# Varying an antibody's loops against an acyl carrier protein

The target is an acyl carrier protein from Actinomycetes, part of a family that carries growing fatty acid and polyketide chains. The site spans its last helix and C-terminal tail, a lysine-bearing loop and the N-terminus.

Target sequence: MSTQLTLDELKEFLARAVGEDESVDLDGDVLDTNLMDLGFDSLAIIDTTSRLERHFKIKIPESAAADIETPRHLLDLVNQQVALAGSTV

Starting antibody Fv: VH: QVQLVQSGAEVKKPGASVKVSCKASGYTFEDSRINWMRQAPGQGLEWMGWILTFDGFTTYADKFQGRVTFTLDTSISTAYMELSRLRSDDTAVYYCARRPLAVLSIEDLNEIWGQGTLVTVSS VL: DVVMTQSPLSLPVTLGQPASISCRSSQSLDFFDGENLLHWYLQKPGQSPQLLIYLASYRFSGVPDRFSGSGSGTDFTLKISRVEAEDVGVYYCMQGFQLPPTFGQGTKLEIK

Folding the sequences together gives this model.
């Protein structure tokens, strides 16, 4: 069983951070689009980050979390922390 | 400096339990993952599981599920591993190992191992 | 579980000569960004294991540059360019890709 965050999983986590009455288009080449331009405010990004931390049992460094701007940045940051969790005991 | 000091060697009879302590010295106990491994004499390493010092969340290897318990006493920066219903093939050196949960870069990785605790199970 | 297979299991080496240790995994360890979740440890006689190489090729802090790691997917190699007396011990590869993390059987390096 894979221990890494997939793009499809990230899209699910991001979609949960917006309300049922909001829709965001995460199809296509959105990985490098600013999250706020996609419709995610800072509270949604914080909520998504916290849920990812709980799901993968990791901690994202506070200074790195402050610099999250794009879906790719968040995906890479999570997977870096997952890799570090798996790279040593 | 951070180091892990484990409790001393133990001799146990089959059916007994053993509790090994792993005390962190220094100031980095919180926000860590403490892993437990064992190594039978002349054999390789075997992962037993880990515990998060932040909230006490545990993951046990399937082989040990139901026999092993990891606990923490955060007031003294100490992790514990208790293995019950001991058998002769539980004779091994038991290690704790720690790393921080949050790392800014690969260069900041800080993995530390305890010195090991020999547990001998014999009748 | 991912099975880690090392070769050789015993490696006598003349002081000052190179050494090479192979590790093969039963499934790919390739991660999202091309990193491989494969690590190398050295256990010197009477000591705890210590991390040497992580993510296949990065040297851990304080590890001499005569140690190098390479490989990807299922095939990995640890090399020591010139073996020194302090390099004696058992070398383990370990995968961190899938729970449970698993170790190879070990390669015992000795000076002959």
């Amino acid at each position: 069983m894979s221990t890494q965050l997939t793009l499809d999983e990230l899209k699910e986590f991001l979609a949960r951070a917006v309300g049922e009455d909001e829709s965001v288009d995460l199809d296509g080449d959105v990985l490098d689009t600013n999250l706020m331009d996609l419709g995610f405010d800072s509270l949604a990004i914080i909520d998504t980050t916290s849920r990812l931390e709980r799901h993968f049992k990791i901690k994202i460094p506070e200074s790195a979390a402050a610099d999250i701007e794009t879906p790719r940045h968040l995906l890479d940051l999570v997977n870096q922390q997952v890799a570090l969790a798996g790279s040593t005991v | 400096q951070v180091q892990l000091v484990q409790s001393g060697a133990e001799v146990k009879k089959p059916g007994a339990s053993v509790k090994v302590s792993c005390k962190a010295s220094g100031y980095t106990f919180e926000d860590s993952r403490i892993n437990w491994m064992r190594q039978a004499p002349g054999q390789g390493l075997e992962w037993m599981g880990w515990i998060l010092t932040f909230d006490g969340f545990t993951t046990y290897a399937d082989k040990f599920q139901g026999r092993v318990t990891f606990t923490l006493d955060t007031s003294i920066s100490t992790a514990y591993m208790e293995l019950s219903r001991l058998r002769s093939d539980d004779t091994a050196v038991y290690y704790c190992a720690r790393r921080p949960l949050a790392v800014l870069s690969i260069e900041d990785l800080n993995e530390i191992w305890g010195q090991g605790t020999l547990v001998t199970v014999s009748s | 579980d991912v099975v880690m297979t090392q070769s050789p299991l015993s490696l006598p080496v003349t002081l000052g000569q190179p050494a090479s240790i192979s590790c093969r995994s039963s499934q790919s360890l390739d991660f999202f960004d091309g990193e491989n979740l494969l690590h190398w440890y050295l256990q010197k006689p009477g000591q705890s294991p210590q991390l040497l190489i992580y993510l296949a090729s990065y040297r851990f802090s304080g590890v001499p540059d005569r140690f190098s790691g390479s490989g990807s997917g299922t095939d990995f190699t640890l090399k020591i360019s010139r073996v020194e007396a302090e390099d004696v011990g058992v070398y383990y590869c370990m995968q961190g890709f899938q729970l449970p993390p698993t170790f190879g059987q070990g390669t015992k390096l000795e000076i002959k």

Numbering runs sequentially along each chain. Binder residues are labelled VH or VL, and CDRs are their binding loops. Every structure and effect on binding here is computed rather than measured. The starting design has no reliable placement on the target.

## 1. VH R33I/V103P

Predicted affinity falls with VH R33I/V103P, which removes a positive charge from CDR-H1 and constrains the CDR-H3 backbone. Neither this variant nor the start docks convincingly, so contacts cannot explain the drop.

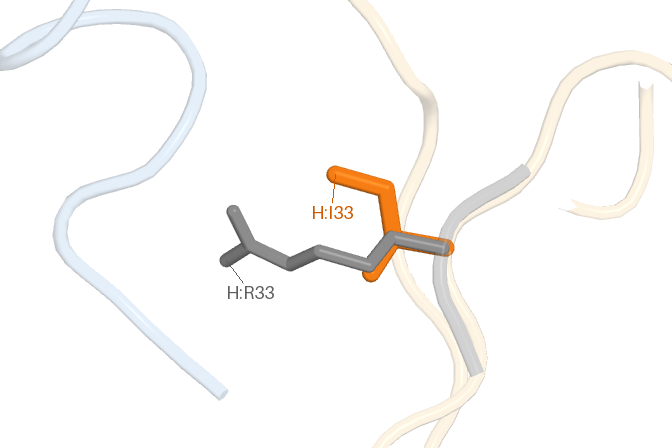
VH R33I, with the old binder laid onto the new pose and no target residue near enough to draw (close-ups show old side chains gray, new ones orange and target residues blue). Dashes in these pictures mark polar contacts in a single prediction; the text counts only contacts that most of the models share.

## 2. VH L109N

VH L109N leaves predicted affinity about the same. A polar amide replaces a greasy CDR-H3 side chain of similar size, and the placement stays uncertain.

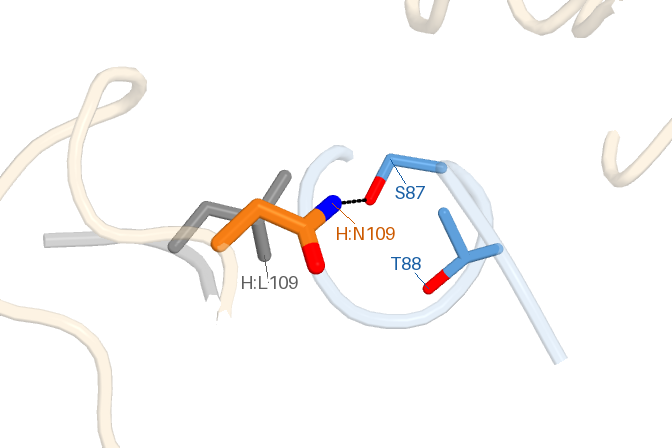
VH L109N with target S87 and T88.

## 3. VL F31M/G96L

With VL F31M/G96L, predicted affinity holds steady. CDR-L1 trades a ring for flexible methionine and CDR-L3 gains bulk, but no dependable pose emerges.

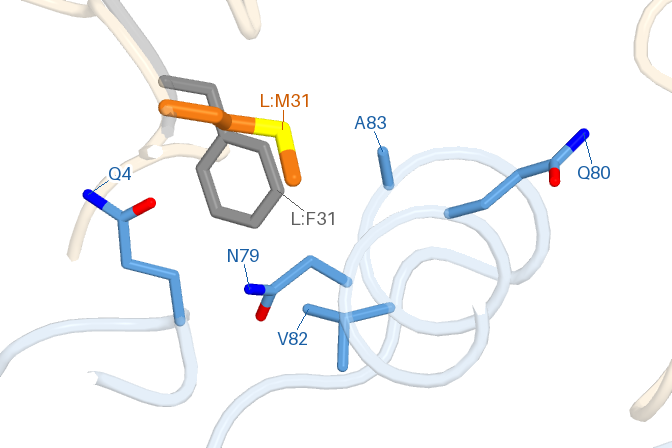
VL F31M with target Q4, N79, Q80, V82 and A83.

## 4. VH R33F / VL F31S

Predicted affinity falls for VH R33F / VL F31S. CDR-H1 exchanges a charge for an aromatic ring while CDR-L1 loses a ring, with no trustworthy contacts to show which matters.

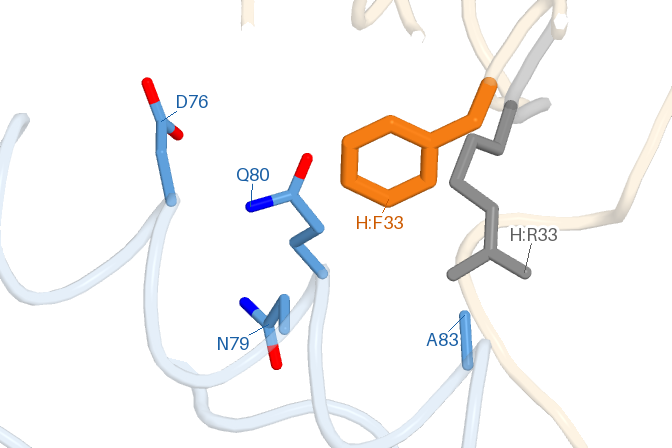
VH R33F with target D76, N79, Q80 and A83, the old binder laid onto the new pose.

## 5. VH F57Q / VL F31S

VH F57Q / VL F31S makes little difference to predicted affinity. Rings in CDR-H2 and CDR-L1 become polar groups, and the pose remains unresolved. The serine is tolerated here, casting suspicion on VH R33F in variant 4.

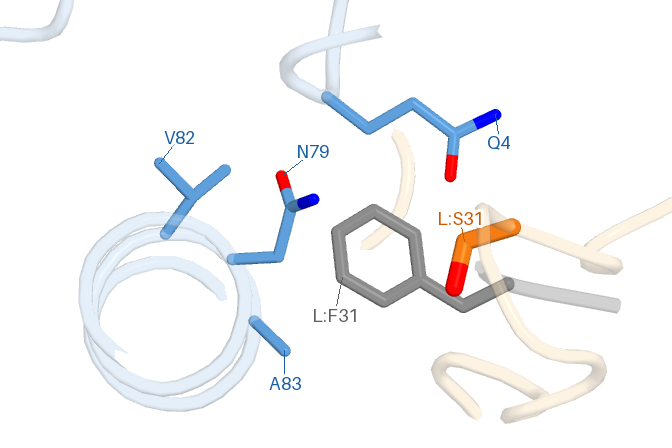
VL F31S with target Q4, N79, V82 and A83.

## 6. VH R33Q/L109H

Under VH R33Q/L109H, predicted affinity falls. Glutamine can hydrogen bond but lacks arginine's charge and reach, while histidine makes CDR-H3 more polar. Without a credible pose, the cause stays open.

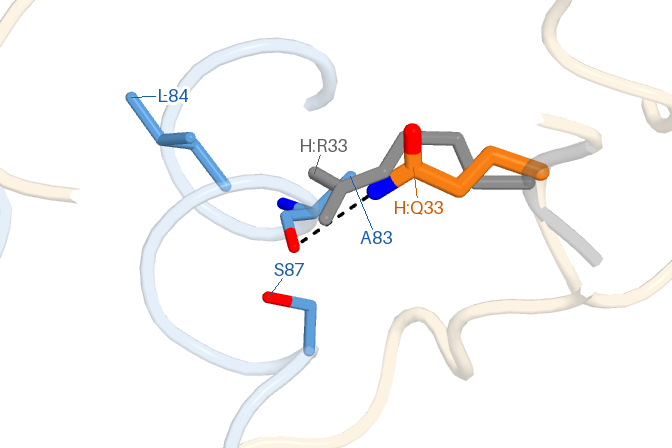
VH R33Q with target A83, L84 and S87, the old binder laid onto the new pose.

## 7. VH R33I/A102Y

VH R33I/A102Y lowers predicted affinity, and docking is still uncertain. The CDR-H1 isoleucine now accompanies a large ring in CDR-H3, and either could be responsible.

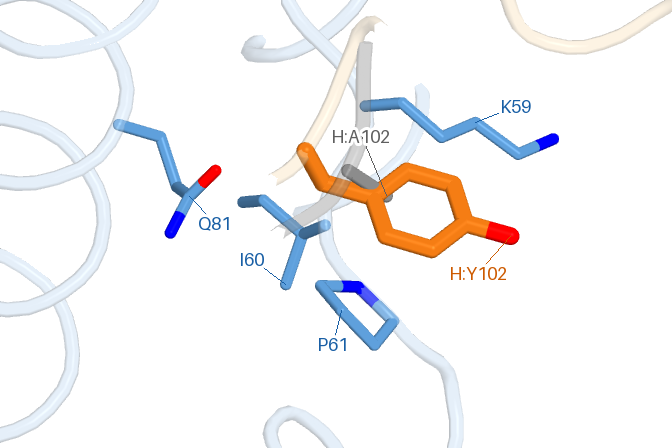
VH A102Y with target K59, I60, P61 and Q81.

## 8. VL F97A/Q98V

Predicted affinity hardly moves with VL F97A/Q98V. Trimming these neighbouring CDR-L3 side chains leaves the binder without a settled position.

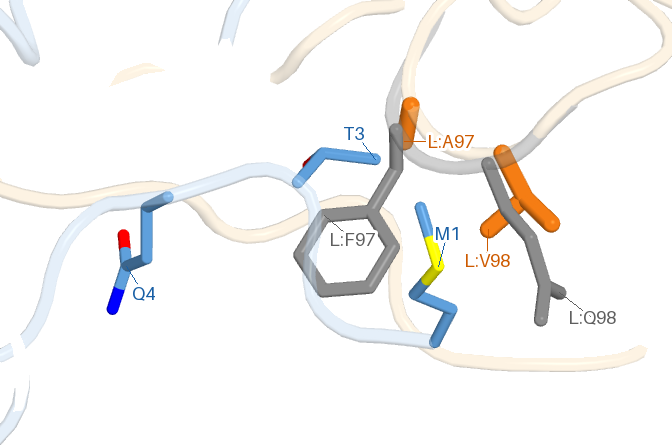
VL F97A/Q98V with target M1, T3 and Q4.

## 9. VH R33K/R99S

With VH R33K/R99S, predicted affinity falls, and no reliable contacts explain why. Lysine preserves the CDR-H1 charge, so arginine's shape may matter, though losing the CDR-H3 arginine could equally be the cause.

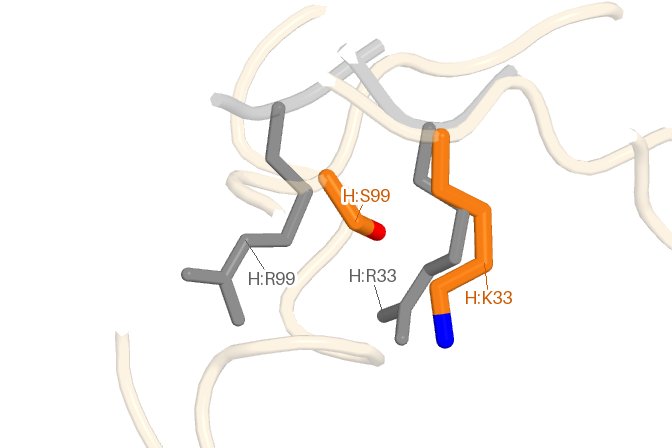
VH R33K/R99S, the old binder laid onto the new pose, with no target residue in drawing range.

## 10. VH L52R / VL F97N

Predicted affinity drops with VH L52R / VL F97N. Hydrophobic side chains give way to a charge in CDR-H2 and an amide in CDR-L3. Lost nonpolar surface might matter, but the pose is too uncertain to tell.

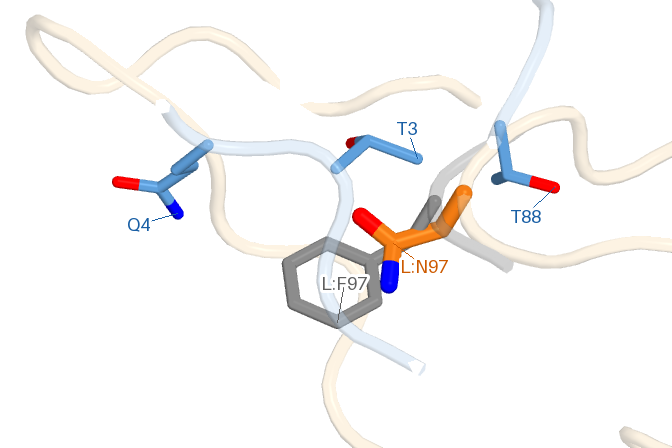
VL F97N with target T3, Q4 and T88.

## 11. VH R33L / VL F32H

VH R33L / VL F32H brings a fall in predicted affinity, again without a clear pose. CDR-H1 loses its arginine and CDR-L1 takes a smaller, more polar ring. Every variant replacing VH R33 has fared worse, which suggests it matters, although it never changes alone.

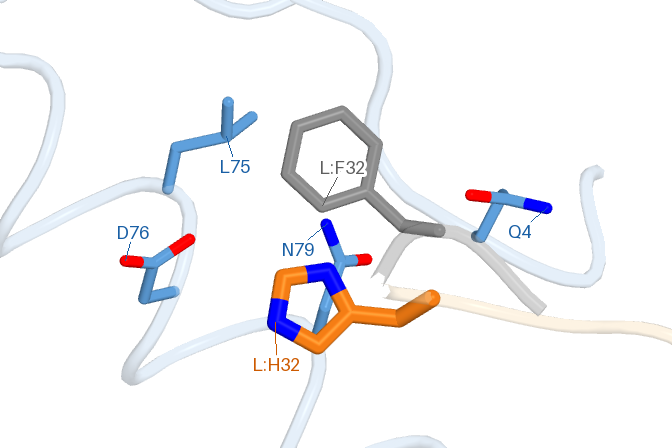
VL F32H with target Q4, L75, D76 and N79.

## 12. VL F31V

Predicted affinity is essentially unchanged by VL F31V. This CDR-L1 ring seems dispensable while the binder lacks a firm placement. The start remains the best design so far.

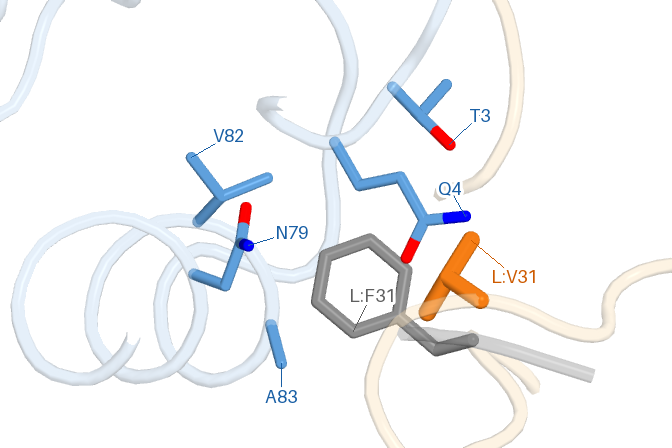
VL F31V with target T3, Q4, N79, V82 and A83.

## 13. VH A102G / VL F97L

With VH A102G / VL F97L, predicted affinity rises sharply, and a well-defined pose appears. In CDR-H3, the backbone of VH G102 hydrogen bonds to target Q81 and to the backbone of target K59. In CDR-L3, the backbone of VL L97 bonds to target T88 in the tail.

Both new residues are smaller and bond through their main chains, so reduced bulk, or glycine's flexibility, may let the loops approach closely. Neither change is tested alone, and both carry forward in the best design so far.

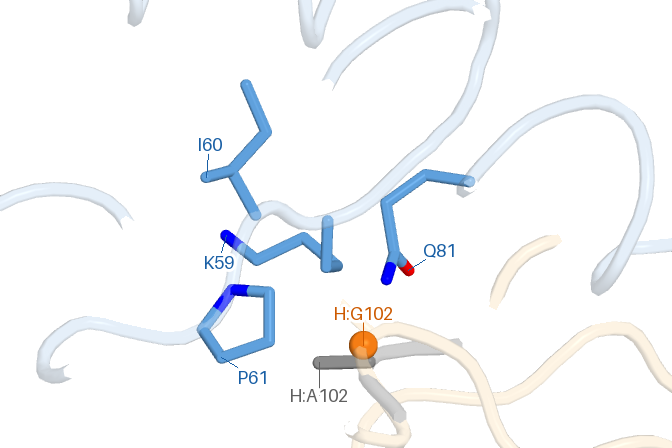
VH A102G with target K59, I60, P61 and Q81.

## 14. VH V103P / VL F32Y

Predicted affinity falls steeply for VH V103P / VL F32Y. Beforehand, VH V103 rests against target L84 and makes a backbone hydrogen bond to target Q81, while VL F32 lies against target D76 and N79. Afterwards, the pose is no longer reliable.

Proline lacks a backbone NH and restricts loop shape, so it could disrupt the bonding of CDR-H3, whereas tyrosine adds only a hydroxyl. This pair alone cannot separate their effects, and the variant is set aside.

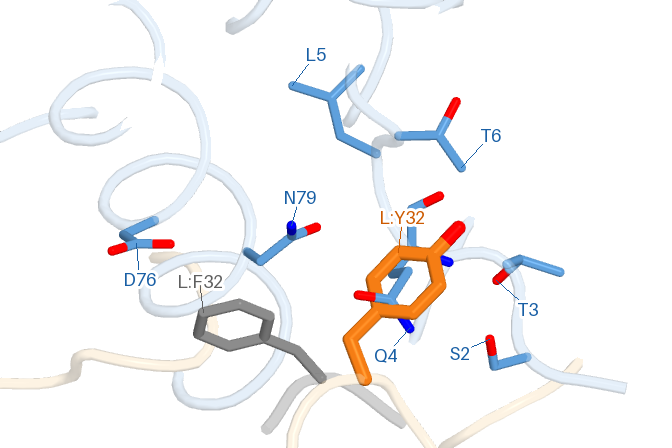
VL F32Y, laid onto the earlier design's pose, with target residues including Q4, D76 and N79.

## 15. VL F32Y

On its own, VL F32Y produces a large rise in predicted affinity. The ring keeps its contacts with target D76 and N79, reaches target Q4 and L75, and gains a hydrogen bond to D76. Elsewhere, VH W50 now meets target K57.

Tyrosine probably suits this partly polar helix face because it retains a flat packing surface while offering a hydroxyl to the aspartate. It joins the best design so far. Variant 14 differs from this one only by VH V103P, which ties that loss to the proline.

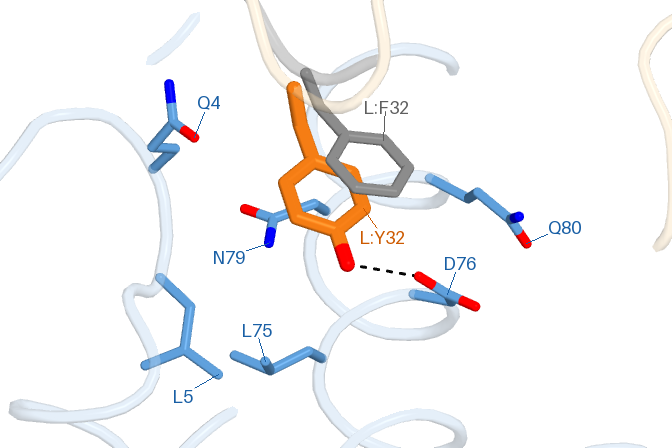
VL F32Y with target Q4, L5, L75, D76, N79 and Q80.

## 16. VH F57Y

VH F57Y leaves predicted affinity roughly level. Either ring sits against target K57, and this hydroxyl gains no hydrogen bond to the target, perhaps explaining why it adds little. VL Y54 loses its packing against target L84 and its bonds to the backbone of target A83 and L84, at no evident net cost. The change is not kept.

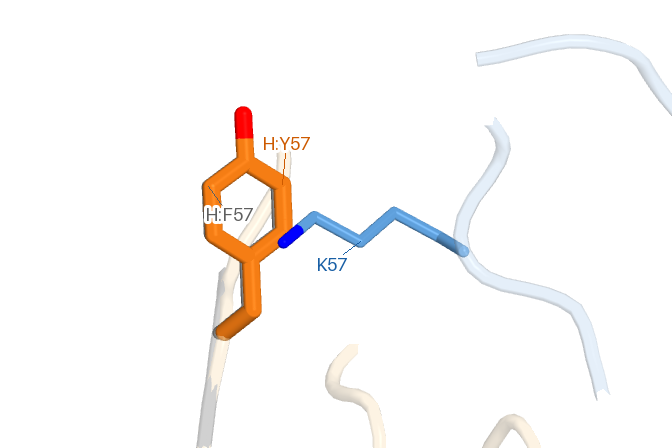
VH F57Y with target K57.

## 17. VH V103T / VL E35L

Predicted affinity rises with VH V103T / VL E35L. Threonine, branched like valine but polar, keeps the backbone bond to target Q81 and gives up contact with target L84, which VH L109 now touches. In CDR-L1, VL E35 has no consistent target contact, and its leucine replacement only grazes target A83.

Meanwhile, VL Y32 loses touch with target Q4, and VL Y54 loses its bonds to the backbone of target A83 and L84. These contacts do not readily explain the gain, though removing a charge near a nonpolar patch may help. Both changes carry forward.

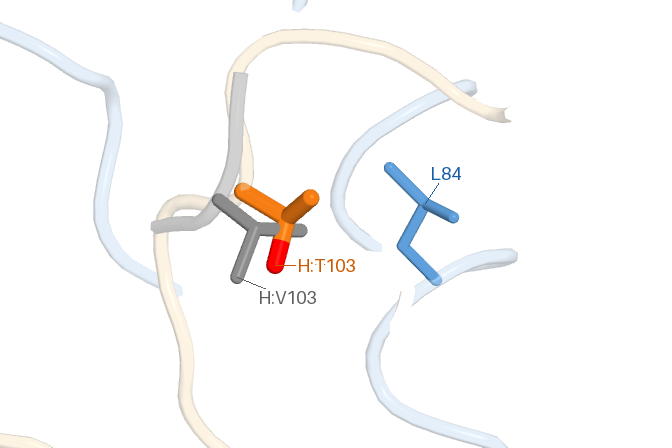
VH V103T with target L84.

## 18. VL Y32L/L55E

With VL Y32L/L55E, predicted affinity falls a long way. VL L32 touches target Q4 and N79 but loses tyrosine's contacts with target L75 and D76, including the hydrogen bond. In CDR-L2, VL E55 bonds to target S87 in place of leucine's nonpolar contact with target A83.

The pose also shifts. VH R33 trades its bonds to target S87 for one to the backbone of target A85, VH D31 leaves target K59, and VH N35 engages target V89. The new bonds apparently cannot offset the lost helix contacts, though neither change is isolated. Neither is kept.

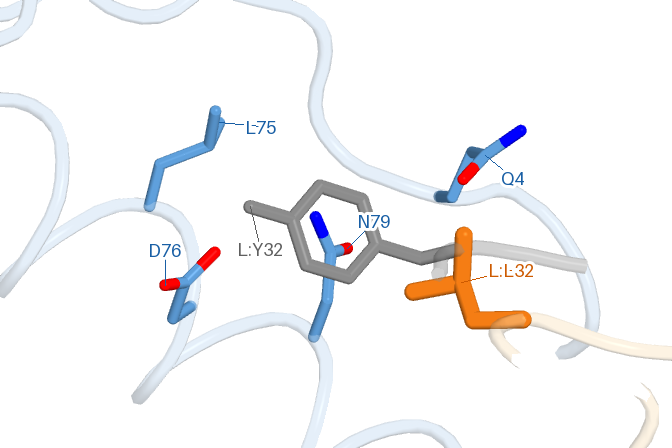
VL Y32L with target Q4, L75, D76 and N79.

## What this target wants from a binder

Variant 17 is the best overall, with predicted affinity far above the start and a confidently modelled interface. It carries VH A102G/V103T and VL F32Y/E35L/F97L.

Final sequence: VH: QVQLVQSGAEVKKPGASVKVSCKASGYTFEDSRINWMRQAPGQGLEWMGWILTFDGFTTYADKFQGRVTFTLDTSISTAYMELSRLRSDDTAVYYCARRPLGTLSIEDLNEIWGQGTLVTVSS VL: DVVMTQSPLSLPVTLGQPASISCRSSQSLDFYDGLNLLHWYLQKPGQSPQLLIYLASYRFSGVPDRFSGSGSGTDFTLKISRVEAEDVGVYYCMQGLQLPPTFGQGTKLEIK

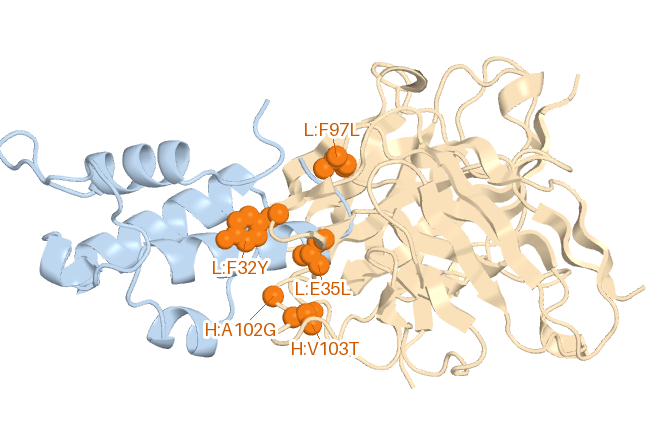
The final complex, target pale blue and binder pale orange, with side chains that differ from the start as orange spheres.

The predictions favor loops that bring their backbones close to the target. VH G102 and T103 bond this way to target Q81, and VL G96 and L97 to target T88. Glycine at VH 102 and leucine at VL 97 are supported as a pair, as are threonine at VH 103 and leucine at VL 35.

Along the last helix, the clearest preference is tyrosine at VL 32, combining ring packing with a hydrogen bond to target D76. Nonpolar side chains cover the helix end: VL F31, L37 and L55 meet target A83, while VH I106 and L109 meet target L84. Aromatic VH W50, F54 and F57 lie against the loop lysines, target K57 and K59.

Arginines supply long hydrogen bond donors for exposed target backbone, with VH R33 reaching target K57 and S87, and VH R99 reaching target L84. The predictions favor keeping VH R33, avoiding proline at VH 103, and avoiding the combined loss of the VL Y32 ring and nonpolar VL L55.